# Designing a minibinder against the CST complex subunit STN1

The target is the CST complex subunit STN1 from flowering plants (Mesangiospermae).

Target sequence: MAVHVKLLAADLLSLAVHYTSRPPSFTRKGKPVSRAEAVGVVVSRERKDKYLSFLVDDGSGCIPCILWLNHQSDRERDLGVAAEMAREEAAAVQLGKLVRVRGRITAYRGVVQITVGDVVVERDPNSEVLHWLDCVRLAKFCYDPPP

Starting binder: MSNPERAMKLLKFLVKNLSKEIPEELVEKFEKFLEKIDESGFNLSPEDYAEGIEIFQALRRAILAARQ

Predicted starting complex, target first:
């Protein structure tokens, strides 16, 4: 299982994007990052046939998230279970819900976003506070070496 | 340890380690609020709870401003 960095939305949105690779890659202060975890309130959502787009507000900013609903990755597989799981996740992601999102860091039209691998509704509002504080702690003591 | 207790412990740790980046008056307000919590055992009135939210939001803003 790949490690997801815990960064605030403001920090995710300010990642350096490197278009020298396909797909683009991302760095924070020169270190590569590829997967992120965010916790915040859903403040915007738009459901389309193939995806759910939503914004997660963690108090530092709003990070765009995209959840693909038709998981026919590779035309050789029919993953009806994966598509049904994605639709159940999309149904749970409603305005005002506190959610935890984990997925790949991607860029769309020059804007950093999370391509959702999984999303859950957090029932304990203290999870938002804990995640926020963890993001600050990890950035200062783990991700960004001390001066 | 409950989630509110874990969050408070982590916040105490961060305020201590970031105190030079946070306005002194806000650190003092937070410390006084912590004394109130210790006395009440986390059994806060609605007014105290509202105060705690305001202090936390001010701390978040100060931390974000210091980082940007």
């Amino acid at each position: 299982m790949a490690v997801h960095v815990k960064l605030l939305a403001a920090d995710l949105l300010s990642l350096a994007v490197h278009y020298t690779s396909r797909p683009p890659s991302f760095t924070r202060k020169g270190k590569p990052v590829s997967r992120a975890e965010a916790v915040g309130v859903v403040v915007s959502r738009e459901r389309k046939d193939k995806y759910l787009s939503f914004l997660v507000d963690d108090g530092s900013g709003c990070i765009p998230c995209i959840l693909w609903l038709n998981h026919q990755s590779d035309r050789e597989r029919d993953l009806g279970v994966a598509a049904e799981m994605a639709r159940e996740e999309a149904a749970a992601v409603q305005l005002g819900k506190l959610v935890r999102v984990r997925g790949r860091i991607t860029a769309y039209r020059g804007v950093v976003q999370i391509t959702v691998g999984d999303v859950v509704v957090e029932r304990d509002p203290n999870s938002e506070v804990l995640h926020w504080l963890d993001c600050v702690r990890l950035a200062k003591f783990c991700y960004d070496p001390p001066p | 340890m409950s989630n509110p207790e874990r969050a408070m412990k982590l916040l105490k740790f961060l305020v201590k380690n970031l105190s030079k980046e946070i306005p002194e008056e806000l650190v003092e307000k937070f410390e006084k609020f912590l004394e109130k919590i210790d006395e009440s055992g986390f059994n806060l009135s609605p007014e105290d709870y509202a105060e705690g939210i305001e202090i936390f939001q001010a701390l978040r803003r100060a931390i974000l401003a210091a980082r940007q």

All structures and binding effects described here come from computed models, not from measurements.

## 1. Ala7 and Arg60

With alanine 7 to tryptophan and arginine 60 to methionine, the binder is predicted to hold the target far less firmly. In the starting design, our first reference, Ala7 rests against target Leu130, while Arg60 lies on target Trp132 and hydrogen-bonds to the backbone of target Asp58. The variant has no reliable bound pose. Tryptophan may be too bulky and methionine gives up the positive charge, but the two effects cannot be separated.

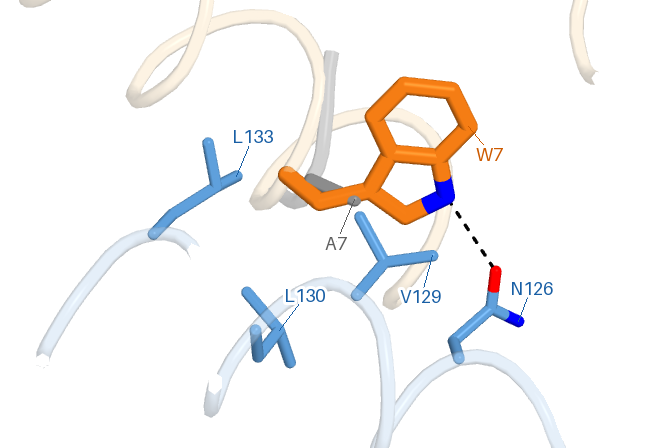
Alanine 7 to tryptophan near target Asn126, Val129, Leu130 and Leu133, with the old side chain gray, the new one orange and target residues blue. Each close-up shows one of several predicted models, with close polar atoms joined by dashes; the description keeps to bonds found in a majority of the models.

## 2. Phe56

Predicted affinity after phenylalanine 56 to leucine is greatly reduced. Phe56, on the binder's third helix, covers target Val129, and with leucine the complex no longer models convincingly. Both side chains are hydrophobic, so the ring's reach or shape probably matters.

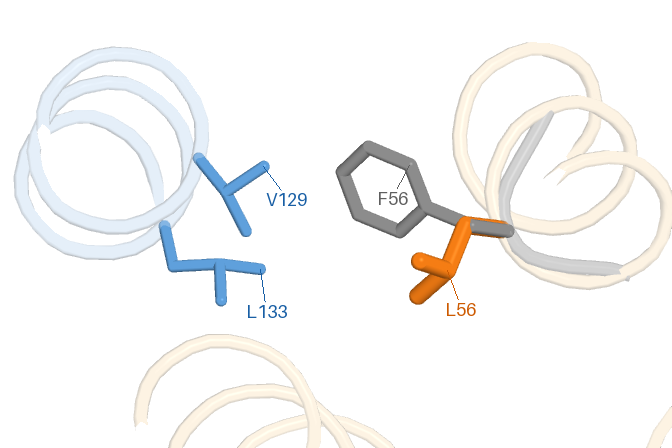
Phenylalanine 56 to leucine, overlaid on the reference pose beside target Val129 and Leu133.

## 3. Phe13

Under phenylalanine 13 to tyrosine, predicted affinity goes down sharply. Phe13, on the first helix, sits against target Arg137 and Phe141. Tyrosine adds only a hydroxyl, yet the binder's placement becomes uncertain. The site may not tolerate a larger, more polar ring, though the contacts do not establish why.

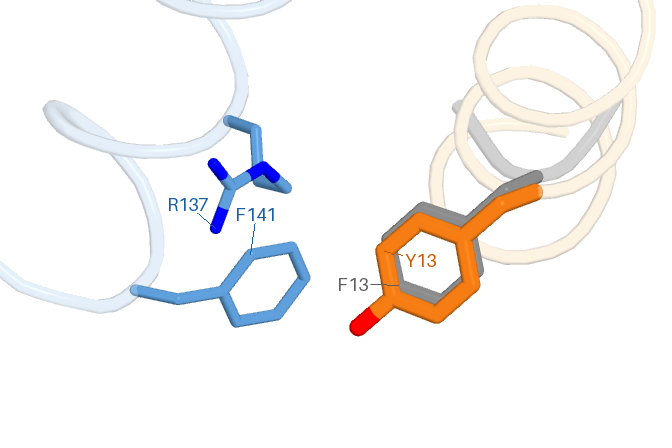
Phenylalanine 13 to tyrosine beside target Arg137 and Phe141.

## 4. Leu18

Where leucine 18 to phenylalanine is made, the binder's modelled affinity climbs. Leu18, also on the first helix, touches only target Lys140. Phenylalanine keeps that contact and reaches target Val136 too, so the larger ring plausibly covers more nonpolar surface, including the hydrocarbon part of the lysine. This variant becomes the reference.

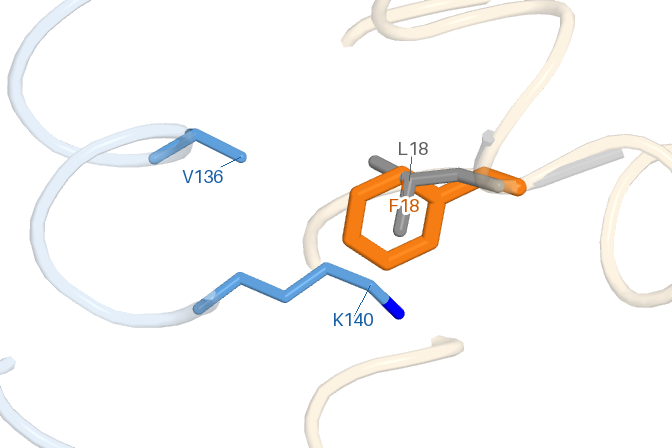
Leucine 18 to phenylalanine beside target Val136 and Lys140.

## 5. Phe18

Applied to this binder, phenylalanine 18 to isoleucine is predicted to be highly detrimental to binding. The ring that spans target Val136 and Lys140 is gone, and no dependable pose emerges. Size alone is an incomplete explanation, since the equally small leucine gives a defined complex. Isoleucine branches next to the backbone, which may suit this helical position poorly. Phe18 stays.

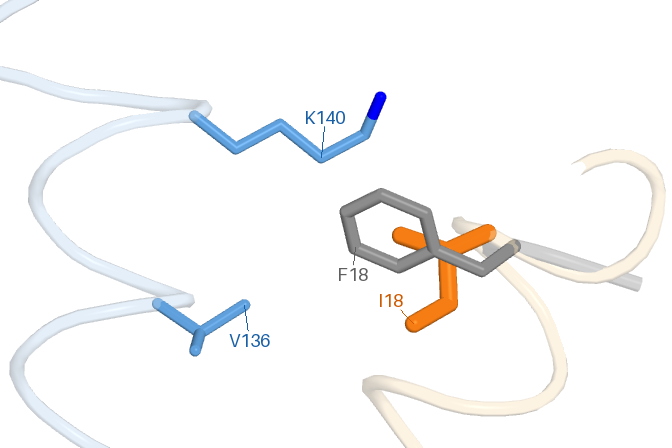
Phenylalanine 18 to isoleucine beside target Val136 and Lys140.

## 6. Ile63 and Arg67

With isoleucine 63 to asparagine and arginine 67 to tyrosine, the binder is expected to hold the target much less firmly. On the third helix, Ile63 nestles against target Trp132 and Val136, and Arg67 forms a salt bridge with target Asp11. The variant cannot be placed with confidence. It puts a polar amide on a hydrophobic patch and removes a charge pair, and either could be responsible.

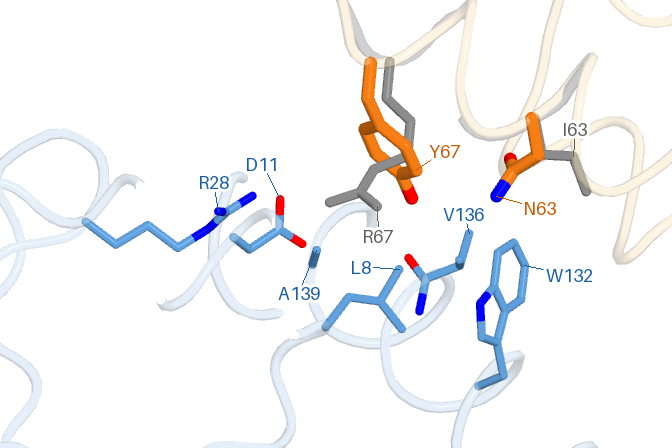
Isoleucine 63 to asparagine and arginine 67 to tyrosine, overlaid on the reference pose near target Asp11, Arg28, Trp132 and Val136.

## 7. Leu11

Computed affinity after leucine 11 to tyrosine is much lower. The binder's Leu11 meets target Leu133, a simple pairing of aliphatic side chains. With tyrosine the model finds no trustworthy arrangement, perhaps because a rigid ring with a polar tip does not fit the space.

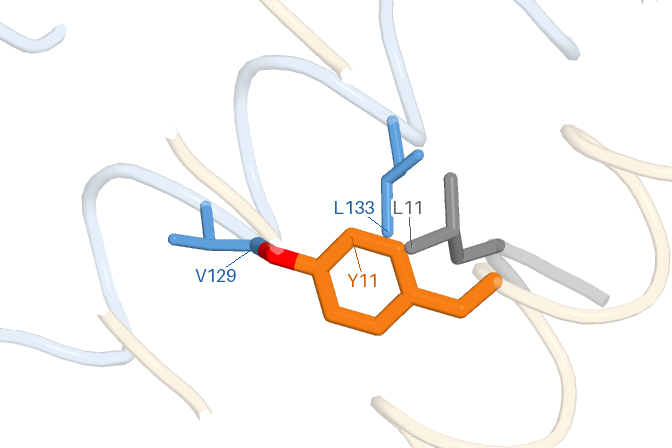
Leucine 11 to tyrosine beside target Val129 and Leu133.

## 8. Arg6

Under arginine 6 to asparagine, expected affinity falls steeply. Arg6, early in the first helix, lies against target Leu130, a reminder that arginine's long stem can serve as packing surface. The variant's pose is unresolved. Asparagine is shorter and less favorable in helices, and either property could contribute.

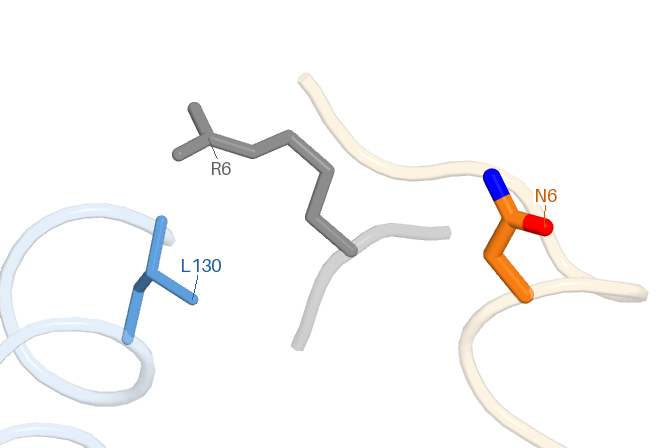
Arginine 6 to asparagine, overlaid on the reference pose beside target Leu130.

## 9. Arg67

Where arginine 67 to methionine is made, predicted affinity drops a long way. Arg67 pairs with target Asp11 but also sits near the like-charged target Arg28. Methionine removes both the attraction and the possible repulsion, and leaves no credible complex. This single replacement suggests that the salt bridge is worth more than the nearby positive charge costs.

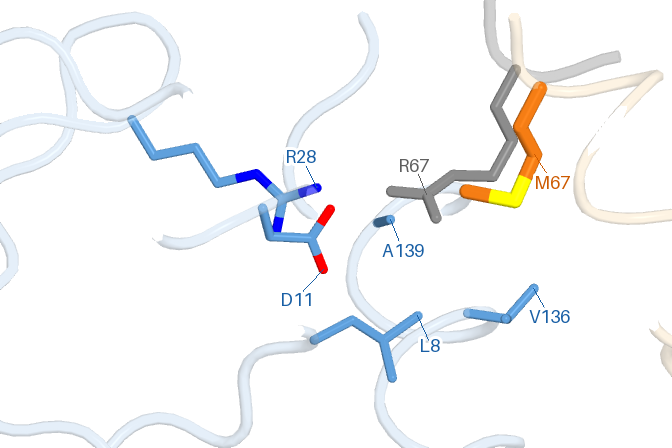
Arginine 67 to methionine near target Leu8, Asp11, Arg28, Val136 and Ala139.

## 10. Phe42 and Arg60

Applied together, phenylalanine 42 to asparagine and arginine 60 to lysine are predicted to be beneficial for binding. Position 42, in a binder loop, has no lasting target contact before or after. Lys60 still lies on target Trp132 but lacks arginine's hydrogen bond to the target Asp58 backbone, so that bond appears dispensable. A long, positive side chain generally suits a tryptophan ring, but the contacts do not explain the gain, and neither replacement can be credited alone. Both enter the reference.

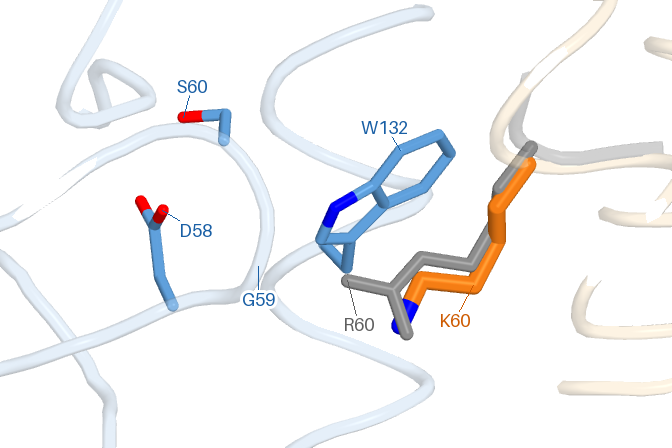
Arginine 60 to lysine near target Asp58, Gly59, Ser60 and Trp132.

## 11. Ile63

With isoleucine 63 to leucine, the modelled binder holds the target less firmly. Ile63 contacts target Trp132 and Val136, whereas leucine only grazes target Leu133. The binder's neighboring Leu64 also loses touch with target Ser60. Since the two side chains are isomers, the site seems to select for shape as well as hydrophobicity.

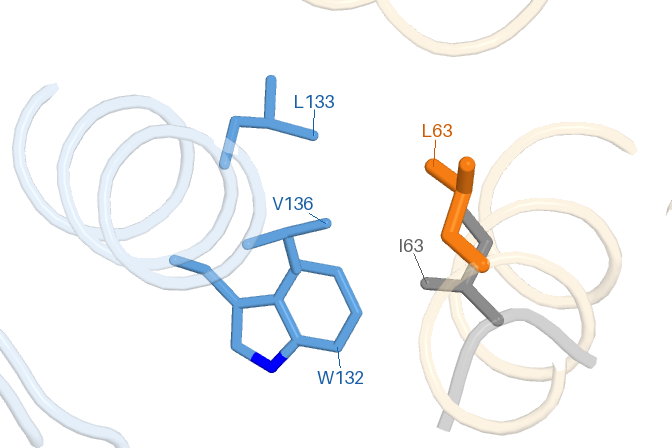
Isoleucine 63 to leucine beside target Trp132, Leu133 and Val136.

## 12. Phe13 and Lys60

Predicted affinity after phenylalanine 13 to tryptophan and lysine 60 to valine is severely reduced. In the reference, Phe13 leans on target Phe141 and Lys60 on target Trp132, while the variant has no well-defined pose. The result echoes the earlier variants with a larger ring at 13 or no charge at 60, but it isolates neither effect.

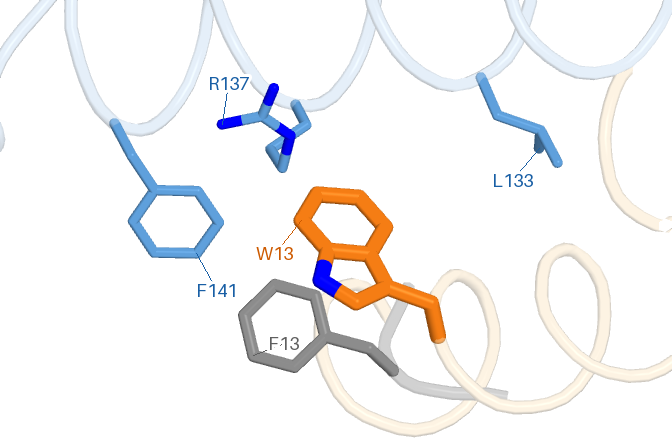
Phenylalanine 13 to tryptophan, overlaid on the reference pose near target Leu133, Arg137 and Phe141.

## 13. Ile37

Under isoleucine 37 to alanine, computed affinity holds about steady. This position is on the second helix, and neither side chain makes a persistent target contact. The binder's Leu64 loses its contact with target Ser60, apparently at little cost. With no clear gain, the reference keeps Ile37.

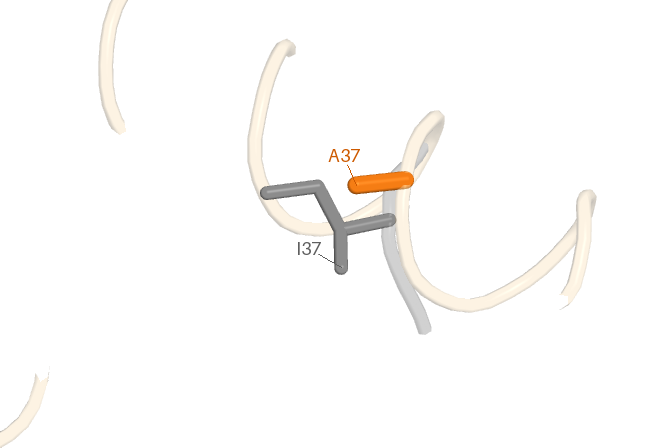
Isoleucine 37 to alanine, with no target residue close enough to be drawn.

## 14. Pro4 and Leu10

Where proline 4 to threonine and leucine 10 to glutamate are made, modelled affinity falls markedly. Pro4 touches target Asn126, and Leu10 fits among target Leu133, Asp134 and Arg137. The variant settles into no convincing pose. Glutamate might pair with Arg137, but it would also bring a negative charge beside Asp134 and give up hydrophobic packing. That is a plausible cause, although losing the proline may contribute too.

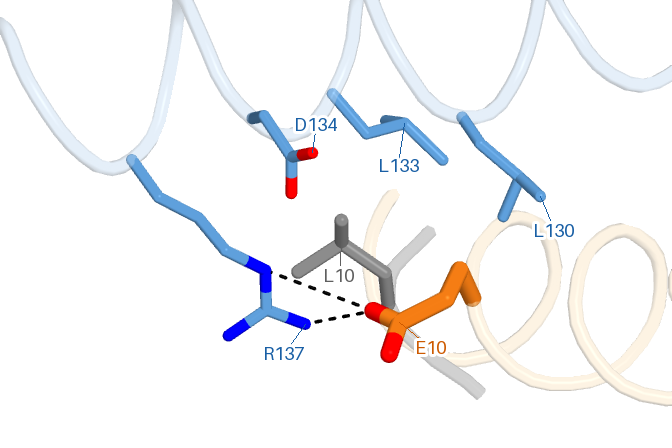
Leucine 10 to glutamate near target Leu130, Leu133, Asp134 and Arg137.

## 15. Leu64

Applied to this binder, leucine 64 to valine is predicted to be very harmful to binding. Leu64 reaches target Ser60 and Trp132, while the shorter valine keeps only Trp132. The Ser60 contact also vanishes in variant 13 with little effect, so its loss hardly explains this one. Valine may cover the tryptophan less well or strain the third helix.

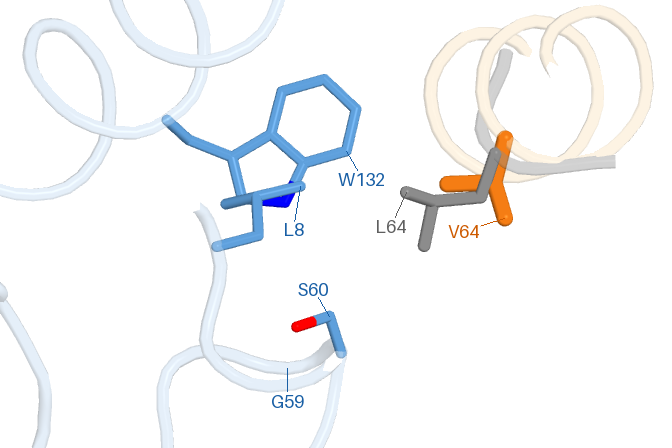
Leucine 64 to valine near target Leu8, Gly59, Ser60 and Trp132.

## 16. Asn17 and Ala65

With asparagine 17 to alanine and alanine 65 to lysine, the binder is predicted to hold the target more firmly. Position 17 contacts target Phe141 before and after, and position 65 has no stable target contact in either form. Elsewhere, the binder's Arg67 gains a contact with target Val136. Alanine favors helices and offers a nonpolar face to the aromatic ring, which may help, but the gain belongs to the pair. Both replacements are kept.

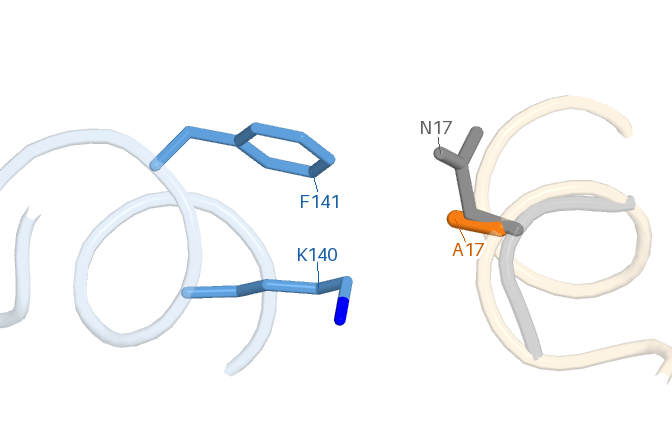
Asparagine 17 to alanine beside target Lys140 and Phe141.

## What the predictions favor for STN1

Variant 16 is the best design overall, with a confidently modelled interface and far stronger predicted binding than the start. It carries Ala17, Phe18, Asn42, Lys60 and Lys65.

Final binder: MSNPERAMKLLKFLVKAFSKEIPEELVEKFEKFLEKIDESGNNLSPEDYAEGIEIFQALKRAILKARQ

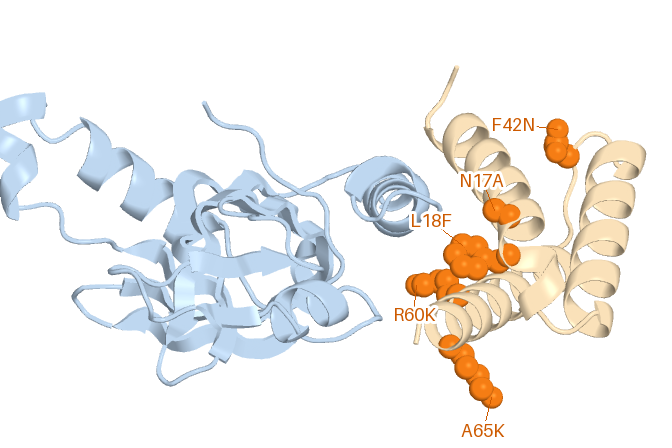
The final complex, with the target pale blue, the binder pale orange and side chains that differ from the start shown as orange spheres.

The predictions favor a binder whose first and third helices cover the target's helical surface from Asn126 to Phe141. On the first helix, they favor the long Arg6 against target Leu130, leucines at 10 and 11 against target Leu133, and phenylalanines at 13 and 18 against target Phe141 and Val136, respectively. The binder's Leu14 contacts target Leu133, Val136 and Arg137, and its Asn3 hydrogen-bonds to target Asp124, but neither is varied here.

On the third helix, the models prefer Phe56 over target Val129, with Ile63 and Leu64 around target Trp132. They also favor a positive Arg67 to pair with target Asp11. Lys60 on target Trp132 and Ala17 on target Phe141 belong to the best design, though each is supported only as half of a pair.

The predictions argue against shortening the side chains at binder positions 6, 56 and 64, putting tyrosine at 11 or 13, or neutralizing 67. Polar side chains at 10 and 63 also look risky, on evidence from double replacements only. Even conservative swaps, such as leucine at 63 or isoleucine at 18, lower predicted affinity, so this surface appears to want the right shape as much as the right chemistry.